# Designing a minibinder against Hsc66

The target is Hsc66 from Pseudomonadota.

Target sequence: MALLQISEPGLSAAPHQRRLAAGIDLGTTNSLVATVRSGQAETLPDRQGRYLLPSVVNYQPSGLSVGYDARQNAALDPVNTISSVKRMMGRSLVDIQTRYPHLPYQLQASENGLPMIQTAGGLLNPVRVSADILKALAARATEALAATSTAW

Starting binder: QRIIAILYGNLFFLFIFPENSPGAKLLAKAALRLLEKAKSEEEAIKKAKEIQKKFEEETGEKLNLIIGNLQ

The two are predicted to dock like this:
């Protein structure tokens, strides 16, 4: 009986450093990250108490910024500031240019007709831009969950 | 169109829902609970594909799943 009690896999999931488990709503204007706590989804804030993150990434040779900081650069650096990448997901370049003919980005088609975005930080696809937003929210979630993991 | 990402370790799972798909938020909650129980990235991938298949069987709608690494 002790083996059954100790070895129940569903009860032994360890959340600390083996894996981050969080859900992200990748929205057109804003994104958010949540975890499940006591059976309920709970949105997680940044250090400034903000729950949303603008769905914006600014790409430079030296690195990138995500969210509010990136959005501040949109008017001054529109070619390298990618907003609302959700709208490009799962669409061909032709579809995107038909639907959004005035995007400021330098777009080109991949071999399969999918959009690639030429930026000062390199040539990207929309999944890569989405991943950069997810990385920022993963960092937020890691910090928020560490803060609630009180040591005795 | 709604896009829900689930993070597990270094992996991300993008679930791209059809336009006007009700219950995406509820599916995301259920998916997070299921993936949280995975013991490895390999098991998480398997569970994510099972969620995709079950959604498509129950709703008759396509659910796109993209799996990638955060790094």
């Amino acid at each position: 009986m002790a083996l059954l009690q100790i070895s129940e896999p569903g009860l032994s999931a360890a959340p600390h450093q083996r894996r981050l488990a969080a859900g992200i709503d990748l929205g057109t204007t804003n994104s958010l990250v949540a975890t499940v706590r006591s059976g309920q989804a709970e949105t997680l804030p940044d250090r400034q108490g903000r729950y949303l993150l603008p769905s914006v990434v600014n790409y430079q040779p030296s690195g990138l910024s995500v969210g509010y900081d990136a959005r501040q650069n949109a008017a001054l650096d529109p070619v390298n500031t990618i907003s609302s990448v959700k709208r490009m997901m799962g669409r061909s370049l032709v579809d995107i240019q038909t639907r959004y003919p005035h995007l400021p980005y330098q777009l080109q088609a991949s071999e399969n007709g999918l959009p690639m975005i030429q930026t000062a930080g390199g040539l990207l696809n929309p999944v890569r831009v989405s991943a950069d937003i997810l990385k920022a929210l993963a960092a937020r979630a890691t910090e928020a969950l560490a803060a609630t993991s009180t040591a005795w | 169109q709604r896009i829900i990402a689930i993070l597990y370790g270094n992996l991300f799972f993008l679930f791209i829902f059809p336009e006007n798909s009700p219950g995406a938020k509820l599916l995301a909650k259920a998916a997070l609970r299921l993936l949280e129980k995975a013991k490895s990235e390999e098991e998480a991938i398997k569970k994510a594909k099972e969620i995709q298949k079950k959604f498509e069987e129950e709703t008759g709608e396509k659910l796109n799943l993209i799996i990638g690494n955060l790094q």

Every structure here is a prediction, and every statement about binding is inferred from those models without any measurement.

## The first strand and the first helix

Mutating the binder's Leu7 to Phe and Glu36 to Arg is predicted to diminish binding sharply. The complex can no longer be modelled reliably. Leu7, on the first strand, normally nestles among target Leu20, Ile24, Leu134 and Ala138, while Glu36, on the first helix, rests against target Ala21. A ring may overfill that hydrophobic pocket, though the charge reversal could also be responsible.

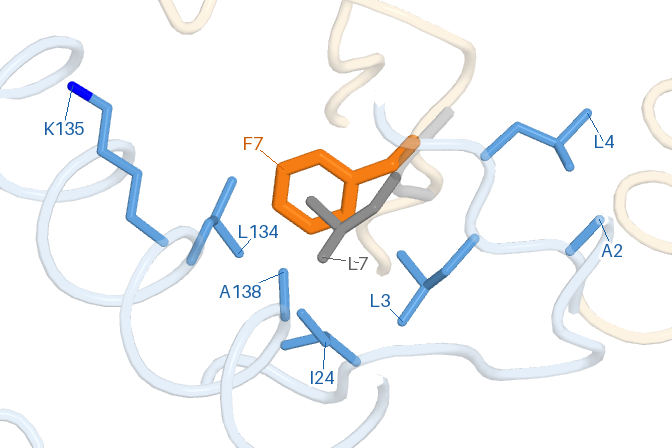
Leu7 to Phe near target Ile24, Leu134 and Ala138, with the old side chain gray, the new one orange and target residues blue. In every panel, a dashed line is a polar contact in that particular model; some don't hold up in repeat predictions, and the text doesn't count them.

With Glu36 to Asp and Ile66 to Leu, the modelled interface deteriorates. Asp36 still meets target Ala21, but on the third strand Leu66 only grazes target Met89 and Val127, where isoleucine sat firmly against Val127. The different branching may suit this surface less well.

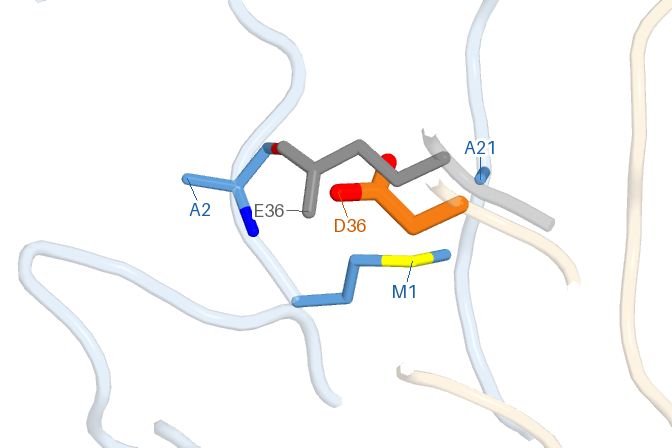
Glu36 to Asp beside target Met1, Ala2 and Ala21.

The next candidate, Leu32 to Met with Arg33 to Gly, leaves predicted binding about level. Met32 keeps target Thr35 and Val36 and trades Ala21 and Ala22 for Gly23. Gly33 gives up arginine's contact with Val36, while binder Ile16 picks up target Met89. This helix face seems to tolerate some rearrangement, and the parent sequence stays.

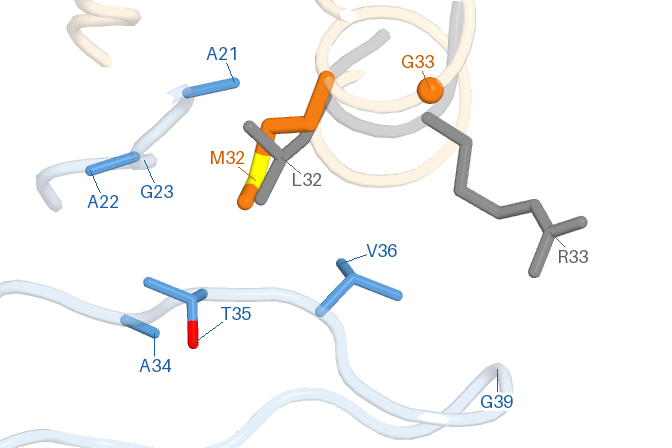
Leu32 to Met and Arg33 to Gly, with target Ala21, Ala22, Gly23, Thr35 and Val36.

Tyr8 to Trp and Lys29 to Glu also make little difference to the modelled interface, and are not kept. Either ring lies against target Arg19. Glu29 loses lysine's hydrogen bond to the backbone of target Gly39 and just brushes Ala41, suggesting that bond is dispensable.

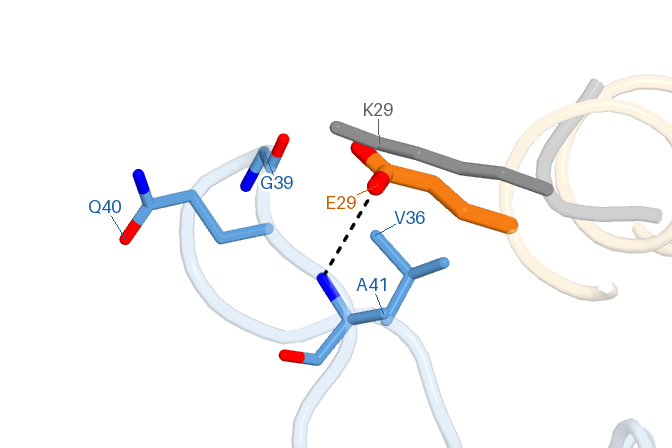
Lys29 to Glu near target Val36, Gly39, Gln40 and Ala41.

Combining Ala5 to Pro with Tyr8 to Glu makes the modelled interface deteriorate severely, leaving no trustworthy arrangement. Ala5 pairs backbone to backbone with target Ile24, and proline lacks the amide hydrogen that strand pairing uses. That is a plausible cause, although the ring against target Arg19 disappears too.

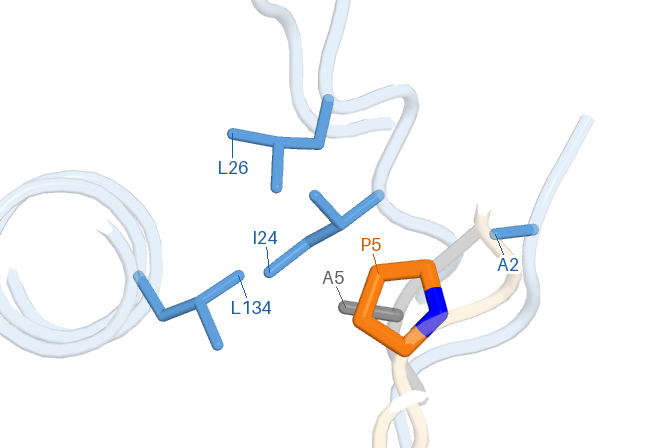
Ala5 to Pro among target Ile24, Leu26 and Leu134.

Gln1 to Ala plus Ile4 to Met is predicted to diminish binding. Position 1 keeps its backbone hydrogen bond to target Lys86. Met4, however, leaves target Asp25 and only skims Ile24, and binder Tyr8 loses target Arg19. Replacing a strand-favoring isoleucine may loosen this stretch.

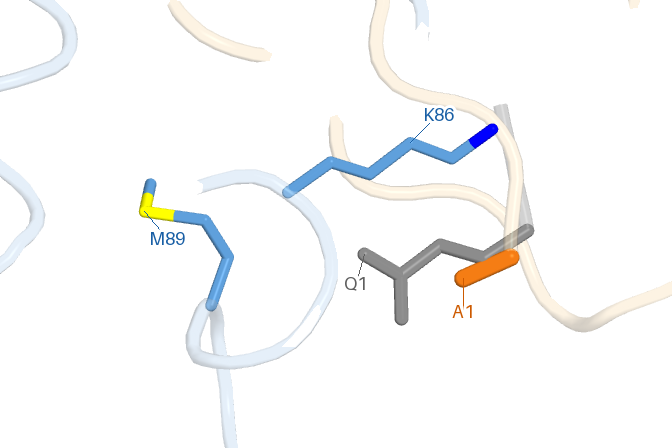
Gln1 to Ala beside target Lys86 and Met89.

## The second strand and the surrounding contacts

Phe12 to Tyr together with Lys47 to Met is predicted to boost binding, and this candidate becomes the parent sequence. On the second strand, Tyr12 retains target Ala131 and Leu134 but releases Val127. Met47, on the second helix, makes no lasting target contact, just like the lysine.

The binder also shifts. Its Glu19 gains a salt bridge to target Arg91, Leu7 gains side-chain contact with target Ala22, and Ile16 reaches target Met89. Meanwhile, binder Leu32 leaves target Ala21 and Ala22, and Leu70 leaves target Leu134. The new seating may explain the gain, but neither mutation can be credited alone.

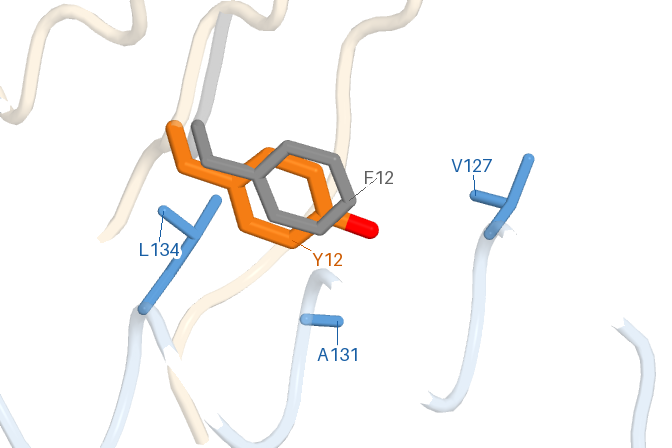
Phe12 to Tyr against target Val127, Ala131 and Leu134.

When Leu32 to Phe joins Leu35 to Glu, the modelled interface deteriorates drastically, with no dependable placement. In the parent sequence both leucines touch target Val36, and Leu35 also covers target Ala21 and Ala22. Burying a charge on that nonpolar patch is probably costly, and the ring may add crowding.

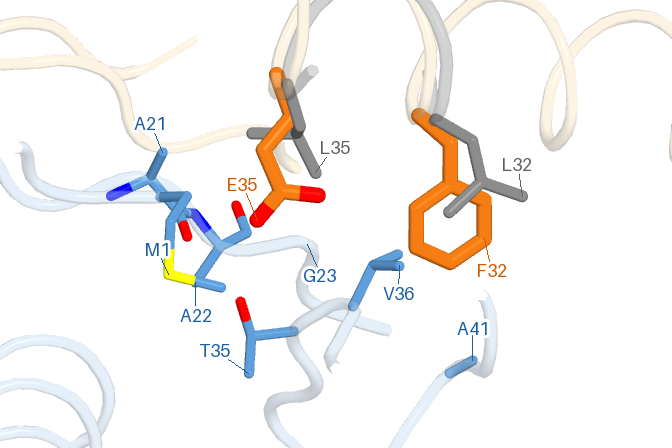
Leu35 to Glu and Leu32 to Phe, with target Ala21, Ala22 and Val36.

Glu36 to Pro and Leu70 to Ile are predicted to diminish binding greatly. Position 36 exchanges target Val36 and a hydrogen bond to the Gly39 backbone for Ala21. Ile70, in the tail, adds target Leu134 to Lys135 and Ala138. But the binder moves, pulling Leu7 off target Leu20 and Ala22 and breaking Gly9's backbone pairing with Leu20. Proline may distort the helix enough to unseat the strand.

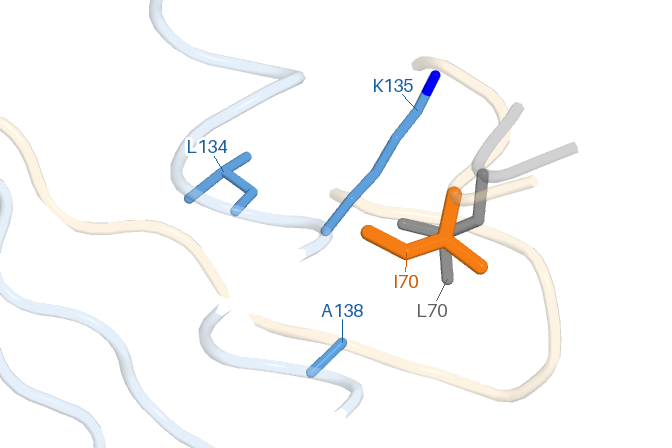
Leu70 to Ile near target Leu134, Lys135 and Ala138, with the old binder laid onto the new pose.

After Arg2 to Glu and Glu19 to Lys, the modelled interface holds steady and the parent sequence stands. Position 2 loses its salt bridge to target Asp25. In its loop, binder residue 19 loses bridges to target Arg91 and Arg99 and now puts a positive charge near Arg99. These pairs apparently contribute little, perhaps because water screens them.

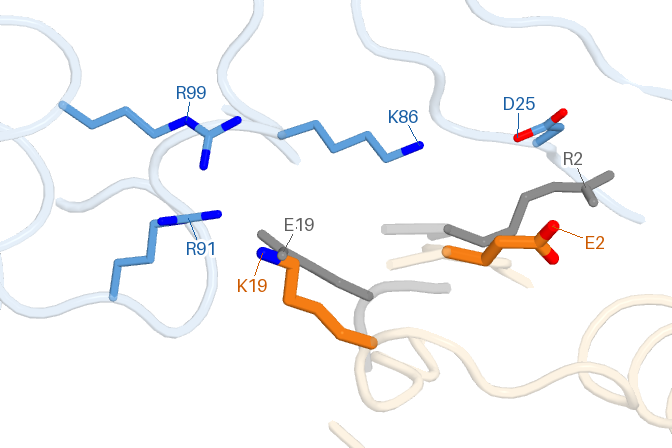
Glu19 to Lys and Arg2 to Glu, with target Asp25, Lys86, Arg91 and Arg99.

## The hydrophobic core and the strand's edges

Ala5 to Ile with Ile66 to Leu is predicted to diminish binding heavily, and no convincing complex emerges. Ala5's methyl group fits against target Ile24 and Leu134, where isoleucine may not have room. Leu66, replacing the contact with target Val127, also featured in an earlier setback, so it may share the blame.

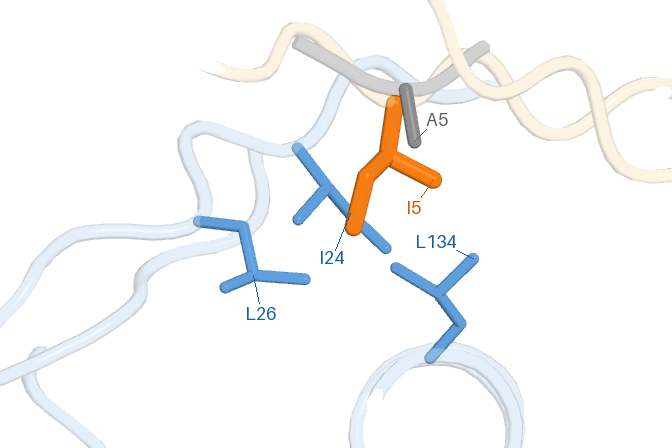
Ala5 to Ile near target Ile24, Leu26 and Leu134, with the variant laid onto the earlier design's pose.

The modelled interface deteriorates badly with Ile3 to Phe and Leu14 to Thr, again without a reliable placement. Ile3 pairs with the backbone of target Leu26 and sits among Leu26, Lys86 and Met89. Binder Leu14 lightly borders the same area. A bulky ring could clash here, while threonine could thin the hydrophobic core.

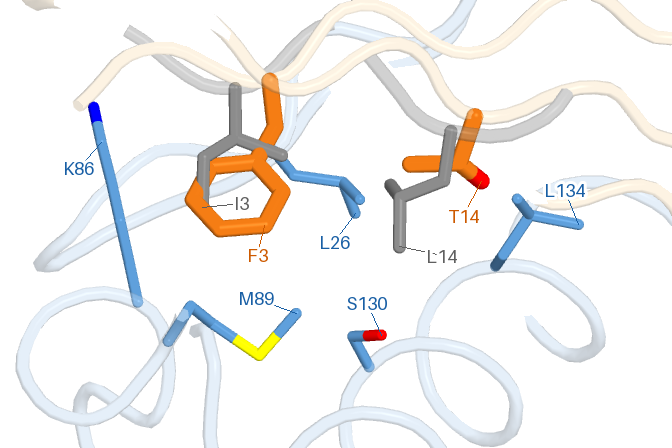
Ile3 to Phe and Leu14 to Thr, with target Leu26, Lys86, Met89, Ser130 and Leu134.

With Arg2 to Lys and Tyr8 to Arg, the modelled interface improves, and both mutations enter the parent sequence. Lys2 has only glancing contact with target Asp25 and Lys86, losing the salt bridge. Arg8 still lies along target Arg19, but replaces a hydrogen bond with a like-charge pairing. These contacts do not explain the gain.

Changes in the helix might. Binder Glu36 gains target Ala21 and a backbone hydrogen bond with target Arg19, and Leu32 regains target Ala22. On the other hand, binder Leu35 leaves both alanines and Ile4 leaves target Asp25.

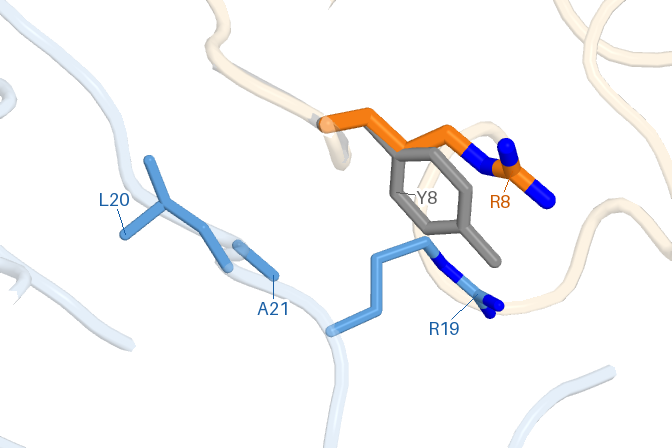
Tyr8 to Arg beside target Arg19, Leu20 and Ala21.

Pairing Tyr12 to Arg with Glu36 to Asp is predicted to diminish binding steeply, leaving the binder's position unresolved. Arginine brings a charge to the nonpolar surface of target Ala131 and Leu134, a likely mismatch. Asp36, which may alter the contacts with target Arg19 and Ala21, has also appeared in a setback before.

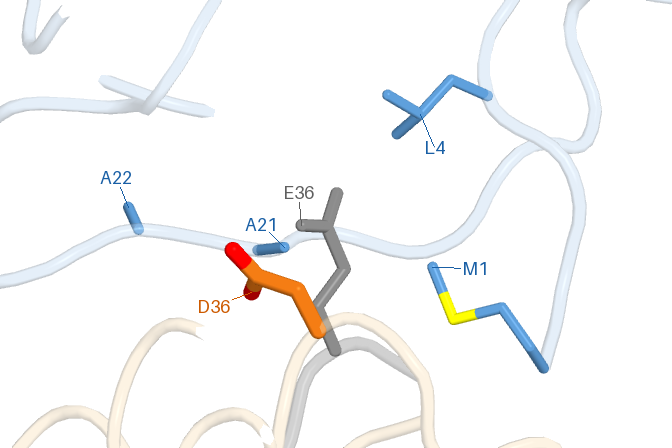
Glu36 to Asp near target Met1, Leu4, Ala21 and Ala22, with the variant laid onto the earlier design's pose.

## The helix face and the tail

Under Leu32 to Ile and Leu70 to Tyr, the modelled interface deteriorates markedly. Ile32 adds target Gly23 and Val36 to Ala21 and Ala22, and Tyr70 keeps target Lys135 and Ala138. Yet the binder shifts, Leu7 again loses target Leu20 and Ala22, and Gly9 comes unpaired from Leu20. Extra helix contact seems a poor substitute for that anchor.

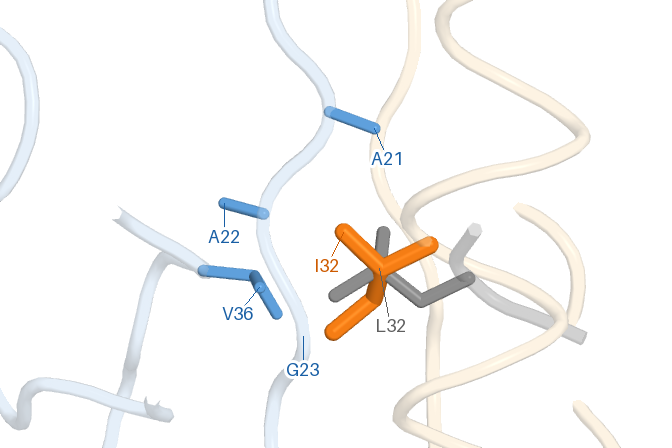
Leu32 to Ile against target Ala21, Ala22, Gly23 and Val36.

Reverting Arg8 to Tyr alongside Glu36 to Lys is predicted to diminish binding. Tyr8 restores its hydrogen bond to target Arg19. Lys36 keeps target Ala21 but swaps the backbone bond with Arg19 for one to Val36. Losing Glu36's bond may matter, though the two mutations cannot be separated.

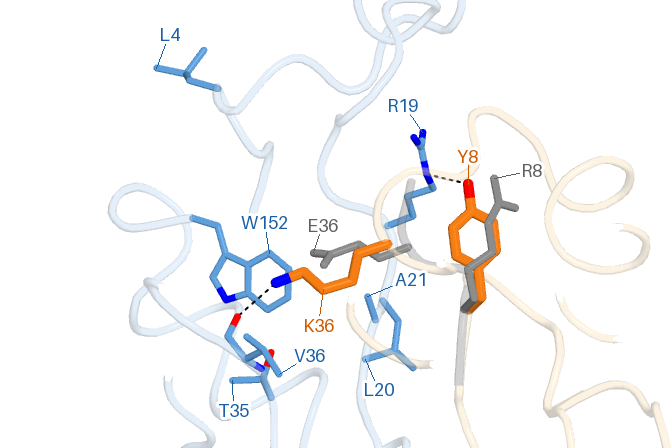
Glu36 to Lys and Arg8 to Tyr, with target Arg19, Leu20, Ala21, Thr35 and Val36.

## What Hsc66 wants from a binder

The best design carries Arg2 to Lys, Tyr8 to Arg, Phe12 to Tyr and Lys47 to Met. Its interface is modelled with confidence, and its predicted binding is far better than at the start.

Final binder: QKIIAILRGNLYFLFIFPENSPGAKLLAKAALRLLEKAKSEEEAIKMAKEIQKKFEEETGEKLNLIIGNLQ

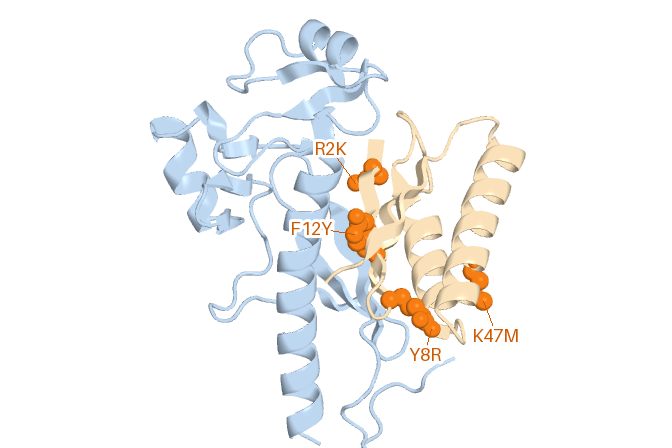
The whole final complex, with the target pale blue, the binder pale orange and side chains that differ from the start as orange spheres.

Mutations came in pairs, so preferences at single positions are inferences. The predictions favor an intact first strand, with binder Ile3, Ala5, Leu7 and Gly9 pairing to the backbones of target Leu26, Ile24, Ala22 and Leu20. That strand appears to need aliphatic side chains at 3 and 7 and a small one at 5.

Around it, the models favor an aromatic at binder position 12 over target Ala131 and Leu134, Ile16 against target Met89, Ile66 against target Val127, and Leu70 beside target Lys135 and Ala138. On the helix they favor nonpolar residues at 32 and 35 and glutamate at 36, where every replacement accompanied a decline. A long or aromatic side chain at 8 suits target Arg19, while the salt bridges at binder positions 2 and 19 look optional.

The predictions argue against proline in the paired strand or contacting helix, extra bulk at 3, 5 or 7, charges at 12 or 35, and any shift that pulls Leu7 and Gly9 away from target Leu20.